# Recognition of a STAS-like Domain by an Antibody Fv

The target is a STAS-like domain-containing protein from Weissella.

Target sequence: MYNTITVKVADVINSEVAVTNSDALVLFDEIKSNIDKQTVSVLDFSNIKTLTTAFLNLSIGNLYSIAEPDVLSKFVRINPNAIKPLQYEKVVEVIQNAKQKRSGNN

Starting antibody, heavy-chain then light-chain variable domain, each numbered sequentially from its own first residue: VH: EVQLVESGGGLVQPGGSLRLSCAASGFTISSYWMHWVRQAPGKGLEWVASIYSSSGDTYYADSVKGRFTISADTSKNTAYLQMNSLRAEDTAVYYCARQHSPDTDDNYFDYWGQGTLVTVSS VL: DIQMTQSPSSLSASVGDRVTITCRASQSILDFLAWYQQKPGKAPKLLIYSATTLQSGVPSRFSGSRSGTDFTLTISSLQPEDFATYYCQQLIFNRGTFGEGTKVEIK

Here is the predicted structure of the unmutated complex.
Amino acid sequence: MYNTITVKVADVINSEVAVTNSDALVLFDEIKSNIDKQTVSVLDFSNIKTLTTAFLNLSIGNLYSIAEPDVLSKFVRINPNAIKPLQYEKVVEVIQNAKQKRSGNN
Amino acid sequence: EVQLVESGGGLVQPGGSLRLSCAASGFTISSYWMHWVRQAPGKGLEWVASIYSSSGDTYYADSVKGRFTISADTSKNTAYLQMNSLRAEDTAVYYCARQHSPDTDDNYFDYWGQGTLVTVSS
Amino acid sequence: DIQMTQSPSSLSASVGDRVTITCRASQSILDFLAWYQQKPGKAPKLLIYSATTLQSGVPSRFSGSRSGTDFTLTISSLQPEDFATYYCQQLIFNRGTFGEGTKVEIK
């Protein structure tokens, strides 16, 4: 139904280290652009050696300030087989916290 | 016309060894995660092992770790399961399965072989 | 390891009945869950992937739902060909884990 594109995080930020605000905003802008084109982003964390919650809050969490959770669940996906368990836990936590901030005004 | 054909099953005594083969056609196994799944008689499905032959990455269920080795020969387009130190509880039909697309989040096993029976009994 | 707890282990039902089967994951797997149907002597057949998406060719009487880590397969009106064993499966981190299975038998 929707077009789908793999978003390889390491390629988008041109680094194996996903920690800086500027790189997080590059990833945010890529995903937002895809949402605007009604294109599904499937995030691929292959080759990422370091991944911080600060990076994820600015890149993925920040999407919840510009779109509804049901929209984001359609257009922002994670390849669960191109991510390490500890990285996955961080992503899930960031998403859950971002949703709670919207609904609970925490 | 993706096909997976398992072979190498049979009767083996406890402590013995067998090697299972999964011959693939209609696709290149180095482009996919390949899996072994087993089913004991009258029981449920149990995942056993996986391999991505391009990277050499492998994973094992705790029940077989240290005894079983998954491998692939890309020149023969074939995955293998080397089973050592076999026990009675390893008795099962062994299926090989292909994981749907390694590049997307809609992951499941899209093709299965017919299965090959391994019986571990004195 | 992610555990999948499937219930019930078996049920008896009549043609036309509504059947519900549940799986619970031991931790968050988002919607990365598939449902399979298996008949004796055959390899499993995919019914639903991504928790709610019907595989092509699967009748619309099958549906899937998710609430947190609880997943449900529903058959709205059971047909004779639906008597089989059903399995949920998660597939993340390149490891598959199956529920214990639910055998649906004719009453």

Every structure and every statement about binding here comes from computation, not from experiment.

## The light-chain loops over Pro80 and Tyr88

The first round made two light-chain replacements: leucine in place of Ser28 and tyrosine in place of Phe93. Ser28, in the first loop, only brushed the target's Tyr88 and Val92. Phe93, in the third loop, packed against Pro85 and Tyr88, while its backbone hydrogen-bonded to Pro80 and Asn81. The pair was predicted to be strongly destabilizing for binding, and the starting antibody remained the working design. The model could not place the variant reliably. Tyrosine's added hydroxyl may have suited this nonpolar contact poorly, though the pairing leaves the blame unassigned.

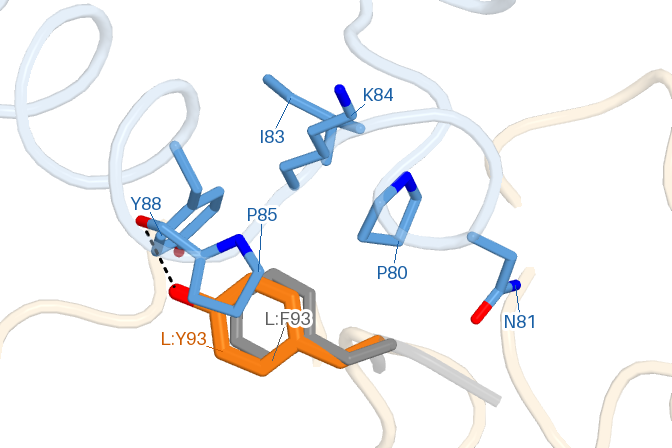
Tyrosine (orange) in place of light-chain Phe93 (gray), with target residues including Pro80, Pro85 and Tyr88 in blue. Each close-up shows one of several predicted models, with close polar atoms joined by dashes; the discussion ignores those that don't recur across predictions.

The second round made one replacement, serine in place of light-chain Leu91. This third-loop residue had only light contact with the target's Pro80 and Asn81. The predicted effect on binding was negative, and large; the working design stayed as it was. No dependable arrangement emerged. Serine is smaller and more polar than leucine, but such slight contacts do not explain so large a loss.

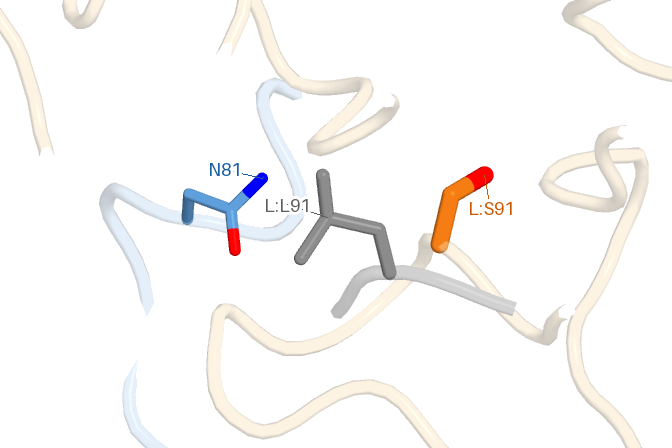
Serine in place of light-chain Leu91, laid onto the earlier design's pose near target Asn81.

## Both chains around Arg77, Asn79 and Asn81

The third round joined glutamine in place of heavy-chain Asp105 with threonine in place of light-chain Asn94. Asp105 packed against the target's Arg77 and formed a salt bridge with it. Asn94 packed against Asn81 and hydrogen-bonded to it through both backbone and side chain. Swapped into the working design, the pair was predicted to impair binding severely, so neither was kept. The variant's contacts could not be trusted. Glutamine carries no charge to pair with Arg77, which may have contributed.

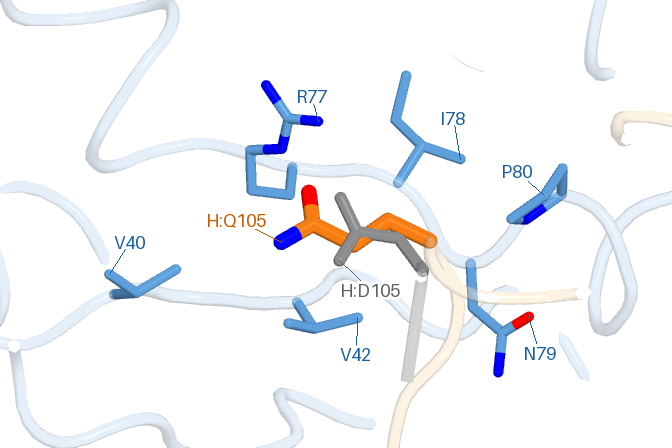
Glutamine in place of heavy-chain Asp105, laid onto the earlier design's pose beside target Arg77, Val42 and Asn79.

In the fourth round, tryptophan in place of heavy-chain Pro102 accompanied aspartate in place of light-chain Ile92. The backbone of Pro102 hydrogen-bonded to the target's Asn79; Ile92 packed against Pro80 and Tyr88. Here the two replacements were predicted to lower binding by a wide margin, and the working design was unchanged. The modelled complex was too uncertain to interpret. A charged aspartate is a plausible misfit where a nonpolar side chain had met proline and an aromatic ring.

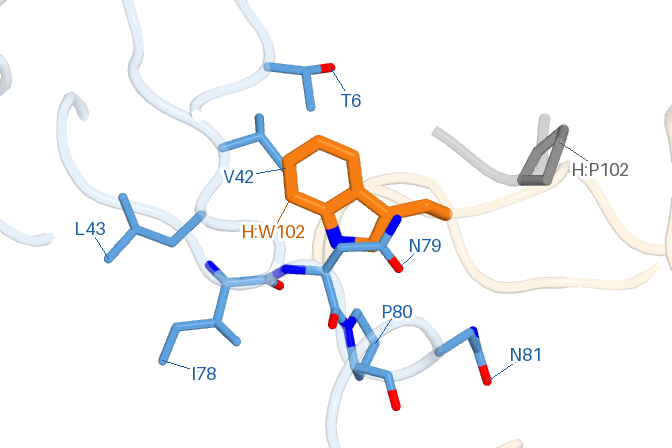
Tryptophan in place of heavy-chain Pro102, laid onto the earlier design's pose near target Asn79, Pro80 and Thr6.

The fifth round placed glycine at heavy-chain Asp103 and aspartate at light-chain Phe32. Asp103 made a backbone hydrogen bond to the target's Thr6, and Phe32 packed against Pro80. What the variant did to predicted binding, relative to the working design, was reduce it greatly; both replacements were dropped. Again the model settled on no reliable placement. The new charge at position 32, facing a nonpolar proline, may have been one cost.

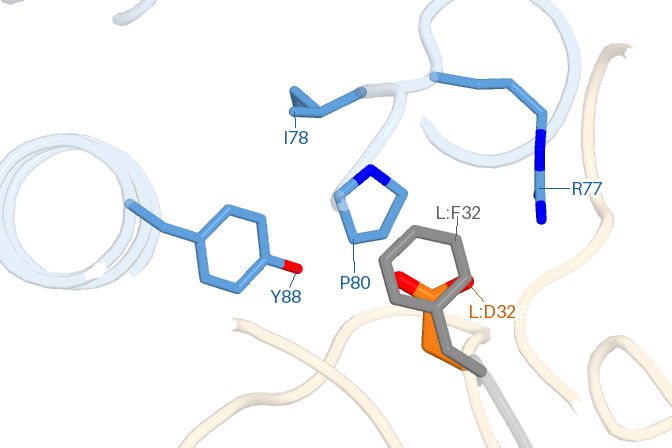
Aspartate in place of light-chain Phe32, shown with target Pro80, Ile78 and Arg77.

The sixth round returned to the first light-chain loop with aspartate in place of Ser28, alongside leucine in place of light-chain Ile92. Ser28 lay at the margin of Tyr88 and Val92, while Ile92 packed against Pro80 and Tyr88. After these replacements, the binder was predicted to bind much more loosely, and the working design stood. No trustworthy contacts remained to compare. Leucine is as nonpolar as isoleucine, so the charge introduced near Val92 is one possible cause, not a proven one.

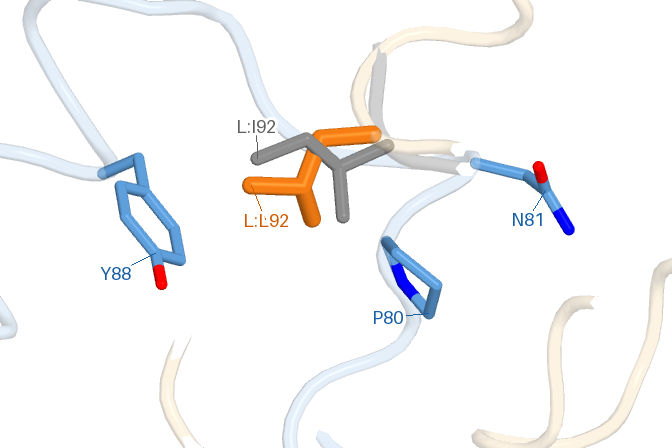
Leucine in place of light-chain Ile92, shown with target Pro80, Asn81 and Tyr88.

The seventh round combined threonine in place of heavy-chain Gln99 with tryptophan in place of light-chain Phe93. Gln99 made slight contact with the target's Asn81; Phe93 had its ring against Pro85 and Tyr88 and its backbone bonded to Pro80 and Asn81. The computed verdict was strongly destabilizing for binding, leaving the working design in place. The variant's pose was unreliable. Tryptophan's larger ring system may have been too bulky for the space phenylalanine had filled.

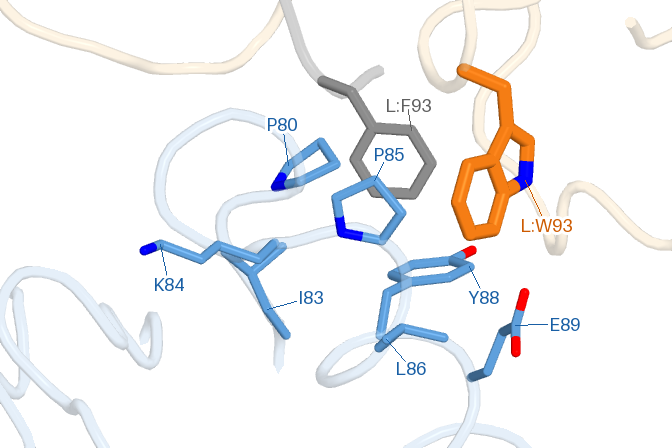
Tryptophan in place of light-chain Phe93, laid onto the earlier design's pose among target Pro80, Pro85 and Tyr88.

## The third heavy-chain loop at Arg77

The eighth round made two heavy-chain replacements: serine in place of Asp105 and valine in place of Asn107. Asp105 held the target's Arg77 by packing and a salt bridge, and Asn107 hydrogen-bonded to Asn81. The predicted effect on binding was positive, and both replacements were carried into the working design. Ser105 now hydrogen-bonded to Arg77, while Val107 packed against Pro80. Valine's nonpolar side chain plausibly suited the proline, but the round does not separate the two contributions.

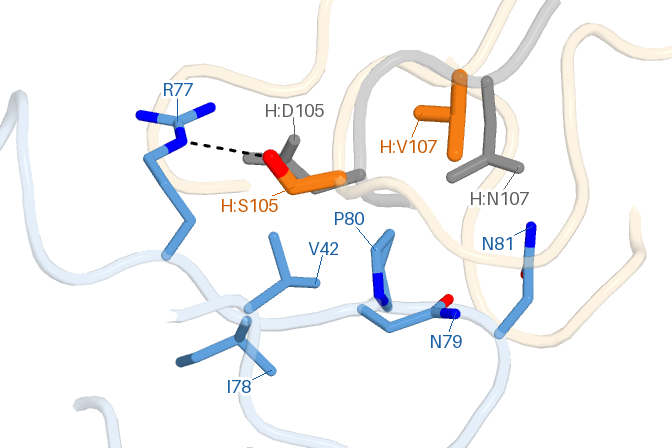
Serine in place of heavy-chain Asp105 and valine in place of Asn107, shown with target Arg77, Pro80 and Asn81.

The ninth round put glycine in place of heavy-chain Ser105 and phenylalanine in place of light-chain Asn94. Ser105 supplied the hydrogen bond to the target's Arg77; Asn94 engaged Asn81 through backbone and side chain. Swapped into the working design, the pair was predicted to impair binding severely and was not kept. The model gave no firm placement. Glycine has no side chain to offer Arg77, a likely but unisolated handicap.

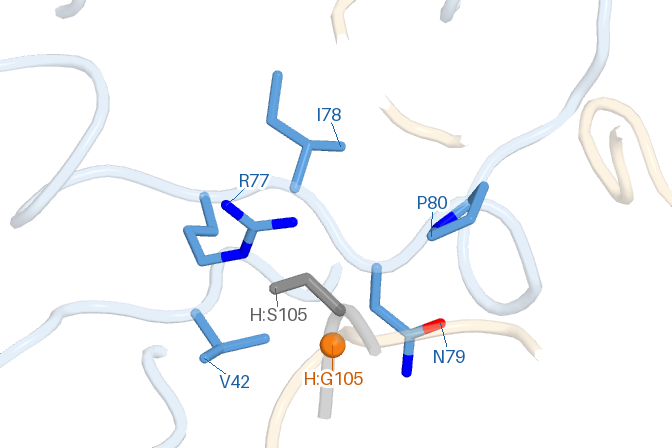
Glycine in place of heavy-chain Ser105, shown with target Arg77, Val42 and Asn79.

The tenth round changed neighbours in the heavy chain: glycine in place of Thr104 and threonine in place of Ser105. Thr104 only grazed the target's Val42, Asn79 and Pro80, while Ser105 hydrogen-bonded to Arg77. Here the replacements were predicted to lower binding plainly, so the working design held. Thr105 packed against Val42 instead of bonding to Arg77, and Gly104 made only faint contacts. The backbone hydrogen bond from Pro102 to Asn79 and the packing of light-chain Phe93 against Ile83 also disappeared. Losing the polar contact with Arg77 may account for part of the decline.

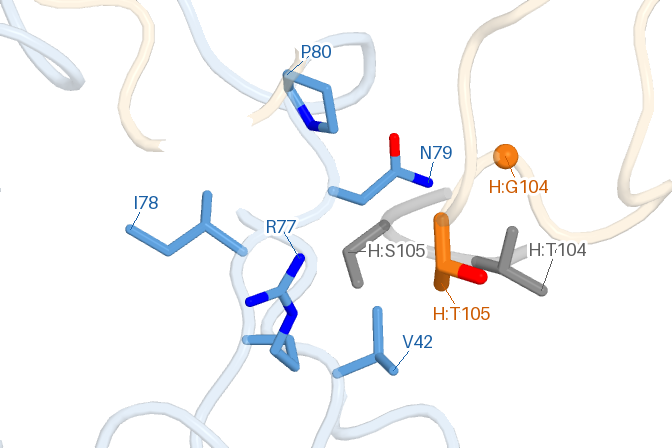
Glycine in place of heavy-chain Thr104 and threonine in place of Ser105, shown with target Val42, Arg77 and Asn79.

## The first light-chain loop beside Pro80

The eleventh round replaced two adjacent light-chain residues, with lysine in place of Asp31 and leucine in place of Phe32. Asp31 formed a salt bridge with the target's Arg77; Phe32 packed against Ile78 and Pro80. What the variant did to predicted binding was reduce it greatly, and the working design was retained. Its contacts could not be read with confidence. Lysine sets a positive charge near the positively charged Arg77, so repulsion is a reasonable suspicion.

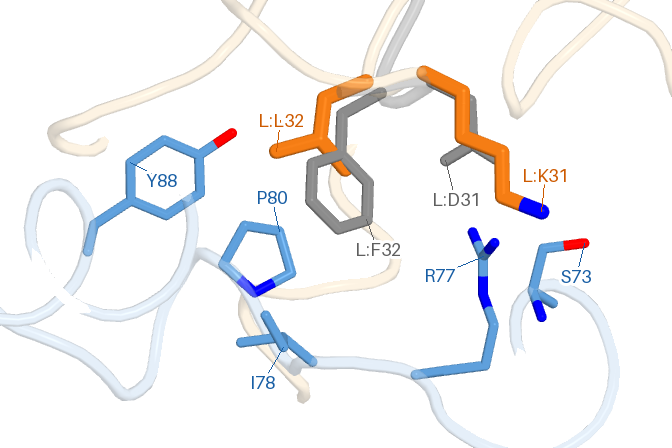
Lysine in place of light-chain Asp31 and leucine in place of Phe32, laid onto the earlier design's pose near target Arg77, Ile78 and Pro80.

The twelfth round made a single replacement, threonine in place of light-chain Phe32, which still packed against the target's Ile78 and Pro80. After it, the binder was predicted to bind more tightly, and Thr32 entered the working design. Thr32 kept the packing against Pro80 but not Ile78. Nearby, Ser28 now packed against Val92 and the backbone of Ile29 hydrogen-bonded to Tyr88, although Phe93 lost its contact with Ile83. The smaller, uncharged side chain may have let the loop settle closer.

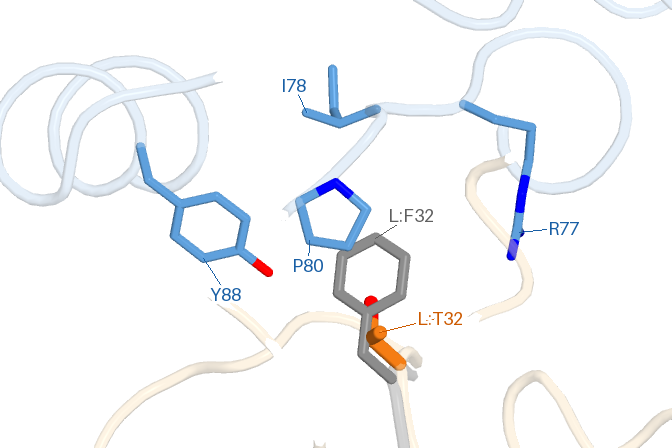
Threonine in place of light-chain Phe32, shown with target Pro80, Ile78 and Tyr88.

## Heavy-chain position 105 and light-chain position 94

The thirteenth round put aspartate in place of heavy-chain Ser105 and arginine in place of light-chain Asn94. Ser105 packed against and hydrogen-bonded to the target's Arg77; Asn94 packed against Asn81 and bonded to it through its backbone. The computed verdict was strongly destabilizing for binding, and neither replacement was kept. Yet Asp105 formed a salt bridge with Arg77, and Arg94 held Asn81 through backbone and side chain. Leu91 gained a backbone hydrogen bond to Asn81, while contacts from Pro102 to Asn79 and Val107 to Pro80 were lost. These changes do not explain the size of the drop.

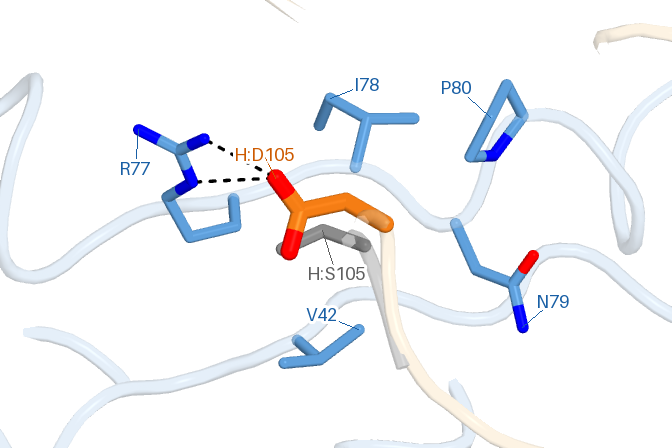
Aspartate in place of heavy-chain Ser105, shown with target Arg77, Val42 and Asn79.

The fourteenth round kept Ser105 and paired glycine in place of heavy-chain Asp110 with arginine in place of light-chain Asn94. Asp110 had no steady contact with the target; Asn94 still packed against and bonded to Asn81. The predicted effect on binding was neutral, so the working design was not updated. Gly110 also lacked steady contact, while Arg94 added a side-chain hydrogen bond to Asn81. Heavy-chain Tyr59 and light-chain Leu91 gained contacts with Asn81, but Pro102, Ser105 and Val107 each lost one elsewhere. Gains and losses may simply have offset each other.

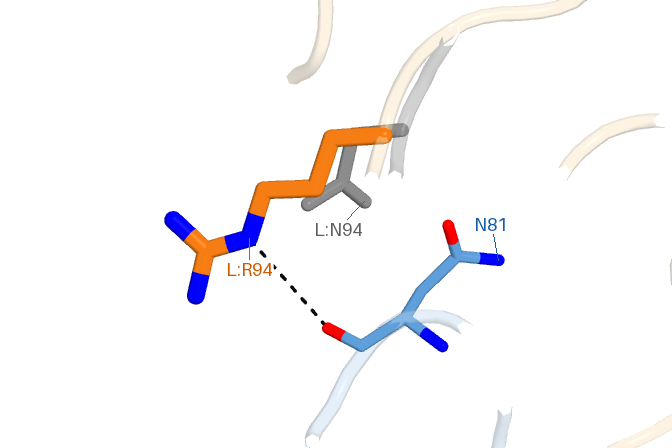
Arginine in place of light-chain Asn94, shown with target Asn81.

The fifteenth round combined two heavy-chain replacements, aspartate in place of Ser105 and glycine in place of Asp110. Ser105 packed against and hydrogen-bonded to the target's Arg77, while Asp110 made no steady contact. Swapped into the working design, the pair was predicted to boost binding, and both were carried forward. Asp105 formed a salt bridge with Arg77 and packed against Val42 and Asn79. Asp103 also paired with Arg77 and packed against Thr4, and Thr104 hydrogen-bonded to Thr6. Contacts from Pro102, Val107 and light-chain Asp31 were given up. Opposite charges around Arg77 offer a plausible reason, though the pair's credit is shared.

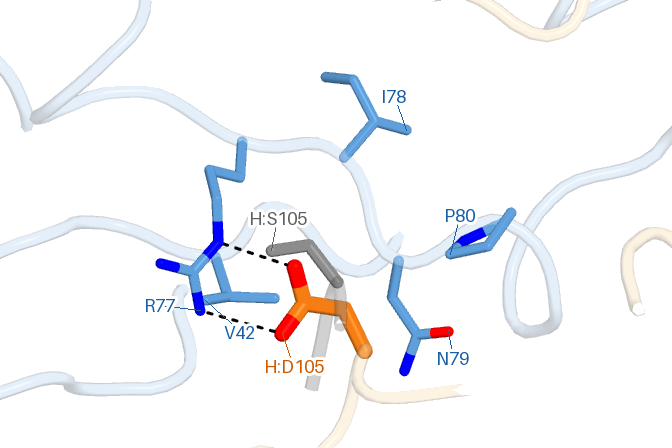
Aspartate in place of heavy-chain Ser105, shown with target Arg77, Val42 and Asn79.

## The light-chain loops and Arg77 revisited

The sixteenth round put tryptophan in place of light-chain Ile29 and leucine in place of light-chain Asn94. The backbone of Ile29 hydrogen-bonded to the target's Tyr88; Asn94 packed against Asn81 and bonded to it through its backbone. Here the replacements were predicted to lower binding severely, and the working design was kept. No dependable pose resulted. Tryptophan's bulk and leucine's lack of polarity opposite Asn81 are both possible causes.

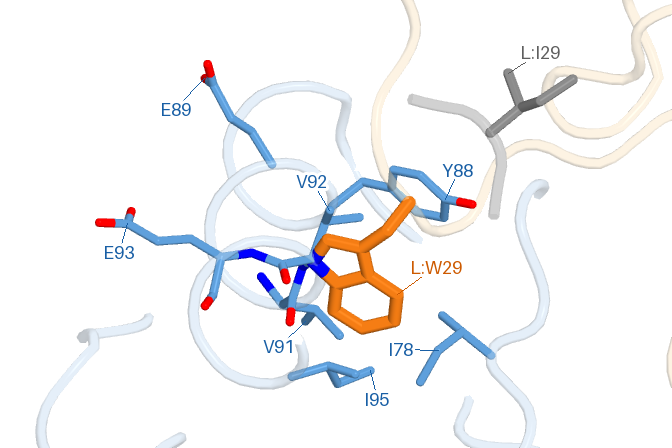
Tryptophan in place of light-chain Ile29, laid onto the earlier design's pose near target Tyr88, Val92 and Ile95.

The seventeenth round joined glycine in place of heavy-chain Asp105 with phenylalanine in place of light-chain Leu30. Asp105 formed a salt bridge with the target's Arg77 and packed against Val42 and Asn79; Leu30 packed against Tyr88 and Val92. What the variant did to predicted binding was reduce it greatly, so neither was adopted. Phe30 extended its packing to Ile95, and Gly105 kept only a backbone hydrogen bond to Arg77. Asp106 took up a salt bridge with Arg77, but Asp103 lost its own, and Thr104 lost its bond to Thr6. The missing charge at position 105 may have mattered, though new contacts partly compensated.

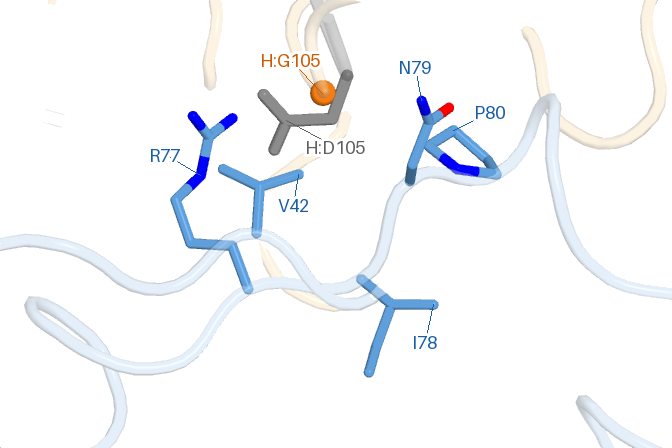
Glycine in place of heavy-chain Asp105, shown with target Arg77, Val42 and Asn79.

The eighteenth round made two light-chain replacements, aspartate in place of Ile29 and tyrosine in place of Phe93. Ile29 offered its backbone hydrogen bond to the target's Tyr88; Phe93 packed against Pro85 and Tyr88, with backbone bonds to Pro80 and Asn81. After these replacements, the binder was predicted to bind much more loosely, and the working design was unchanged. The model again found no reliable placement. A charge at position 29 and a hydroxyl at position 93 both add polarity beside largely nonpolar contacts, a possible but unseparated cause.

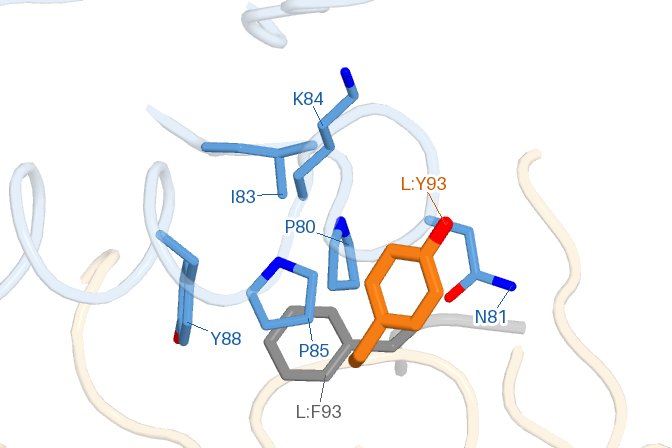
Tyrosine in place of light-chain Phe93, shown with target Pro80, Pro85 and Tyr88.

## The completed interface

The overall best was the working design from the fifteenth round, predicted to bind far better than the starting antibody. It differed by heavy-chain Val107 and Gly110 and light-chain Thr32; heavy-chain position 105 had returned to aspartate.

Final antibody, heavy-chain then light-chain variable domain: VH: EVQLVESGGGLVQPGGSLRLSCAASGFTISSYWMHWVRQAPGKGLEWVASIYSSSGDTYYADSVKGRFTISADTSKNTAYLQMNSLRAEDTAVYYCARQHSPDTDDVYFGYWGQGTLVTVSS VL: DIQMTQSPSSLSASVGDRVTITCRASQSILDTLAWYQQKPGKAPKLLIYSATTLQSGVPSRFSGSRSGTDFTLTISSLQPEDFATYYCQQLIFNRGTFGEGTKVEIK

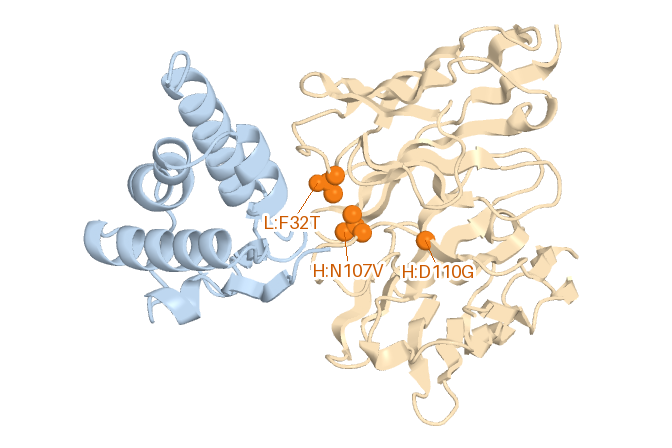
The whole final complex, with the target in pale blue, the binder in pale orange and the side chains that differ from the start as orange spheres.

## What this target wants from a binder

The predictions favor negative charge from the third heavy-chain loop toward the target's Arg77, supplied by Asp103 and Asp105. Position 105 depended on its surroundings: serine served well beside Val107, and aspartate did well with Gly110 but poorly with light-chain Arg94. Glycine there fared badly in both its pairings, and glutamine and threonine also lost ground in theirs.

On the light chain, the predictions favor nonpolar side chains over Pro80, Pro85, Tyr88 and Val92. Phe93 is best left alone, since tyrosine and tryptophan accompanied large losses. Leu91 has the clearest support, because serine alone was costly. Ile29, Leu30 and Ile92 also merit keeping, although their replacements were tested only in pairs. Ser28 appears to favor a small, uncharged residue. At position 32, threonine alone brought a predicted gain; aspartate and leucine failed only in company.

Opposite Asn81, Asn94 remains the safest choice. Threonine, phenylalanine and leucine coincided with large losses, while arginine was tolerated in one pairing and not in another. Added positive charge near Arg77 is best avoided, as is more of it near Lys99, where light-chain Arg66 already brings like charges close.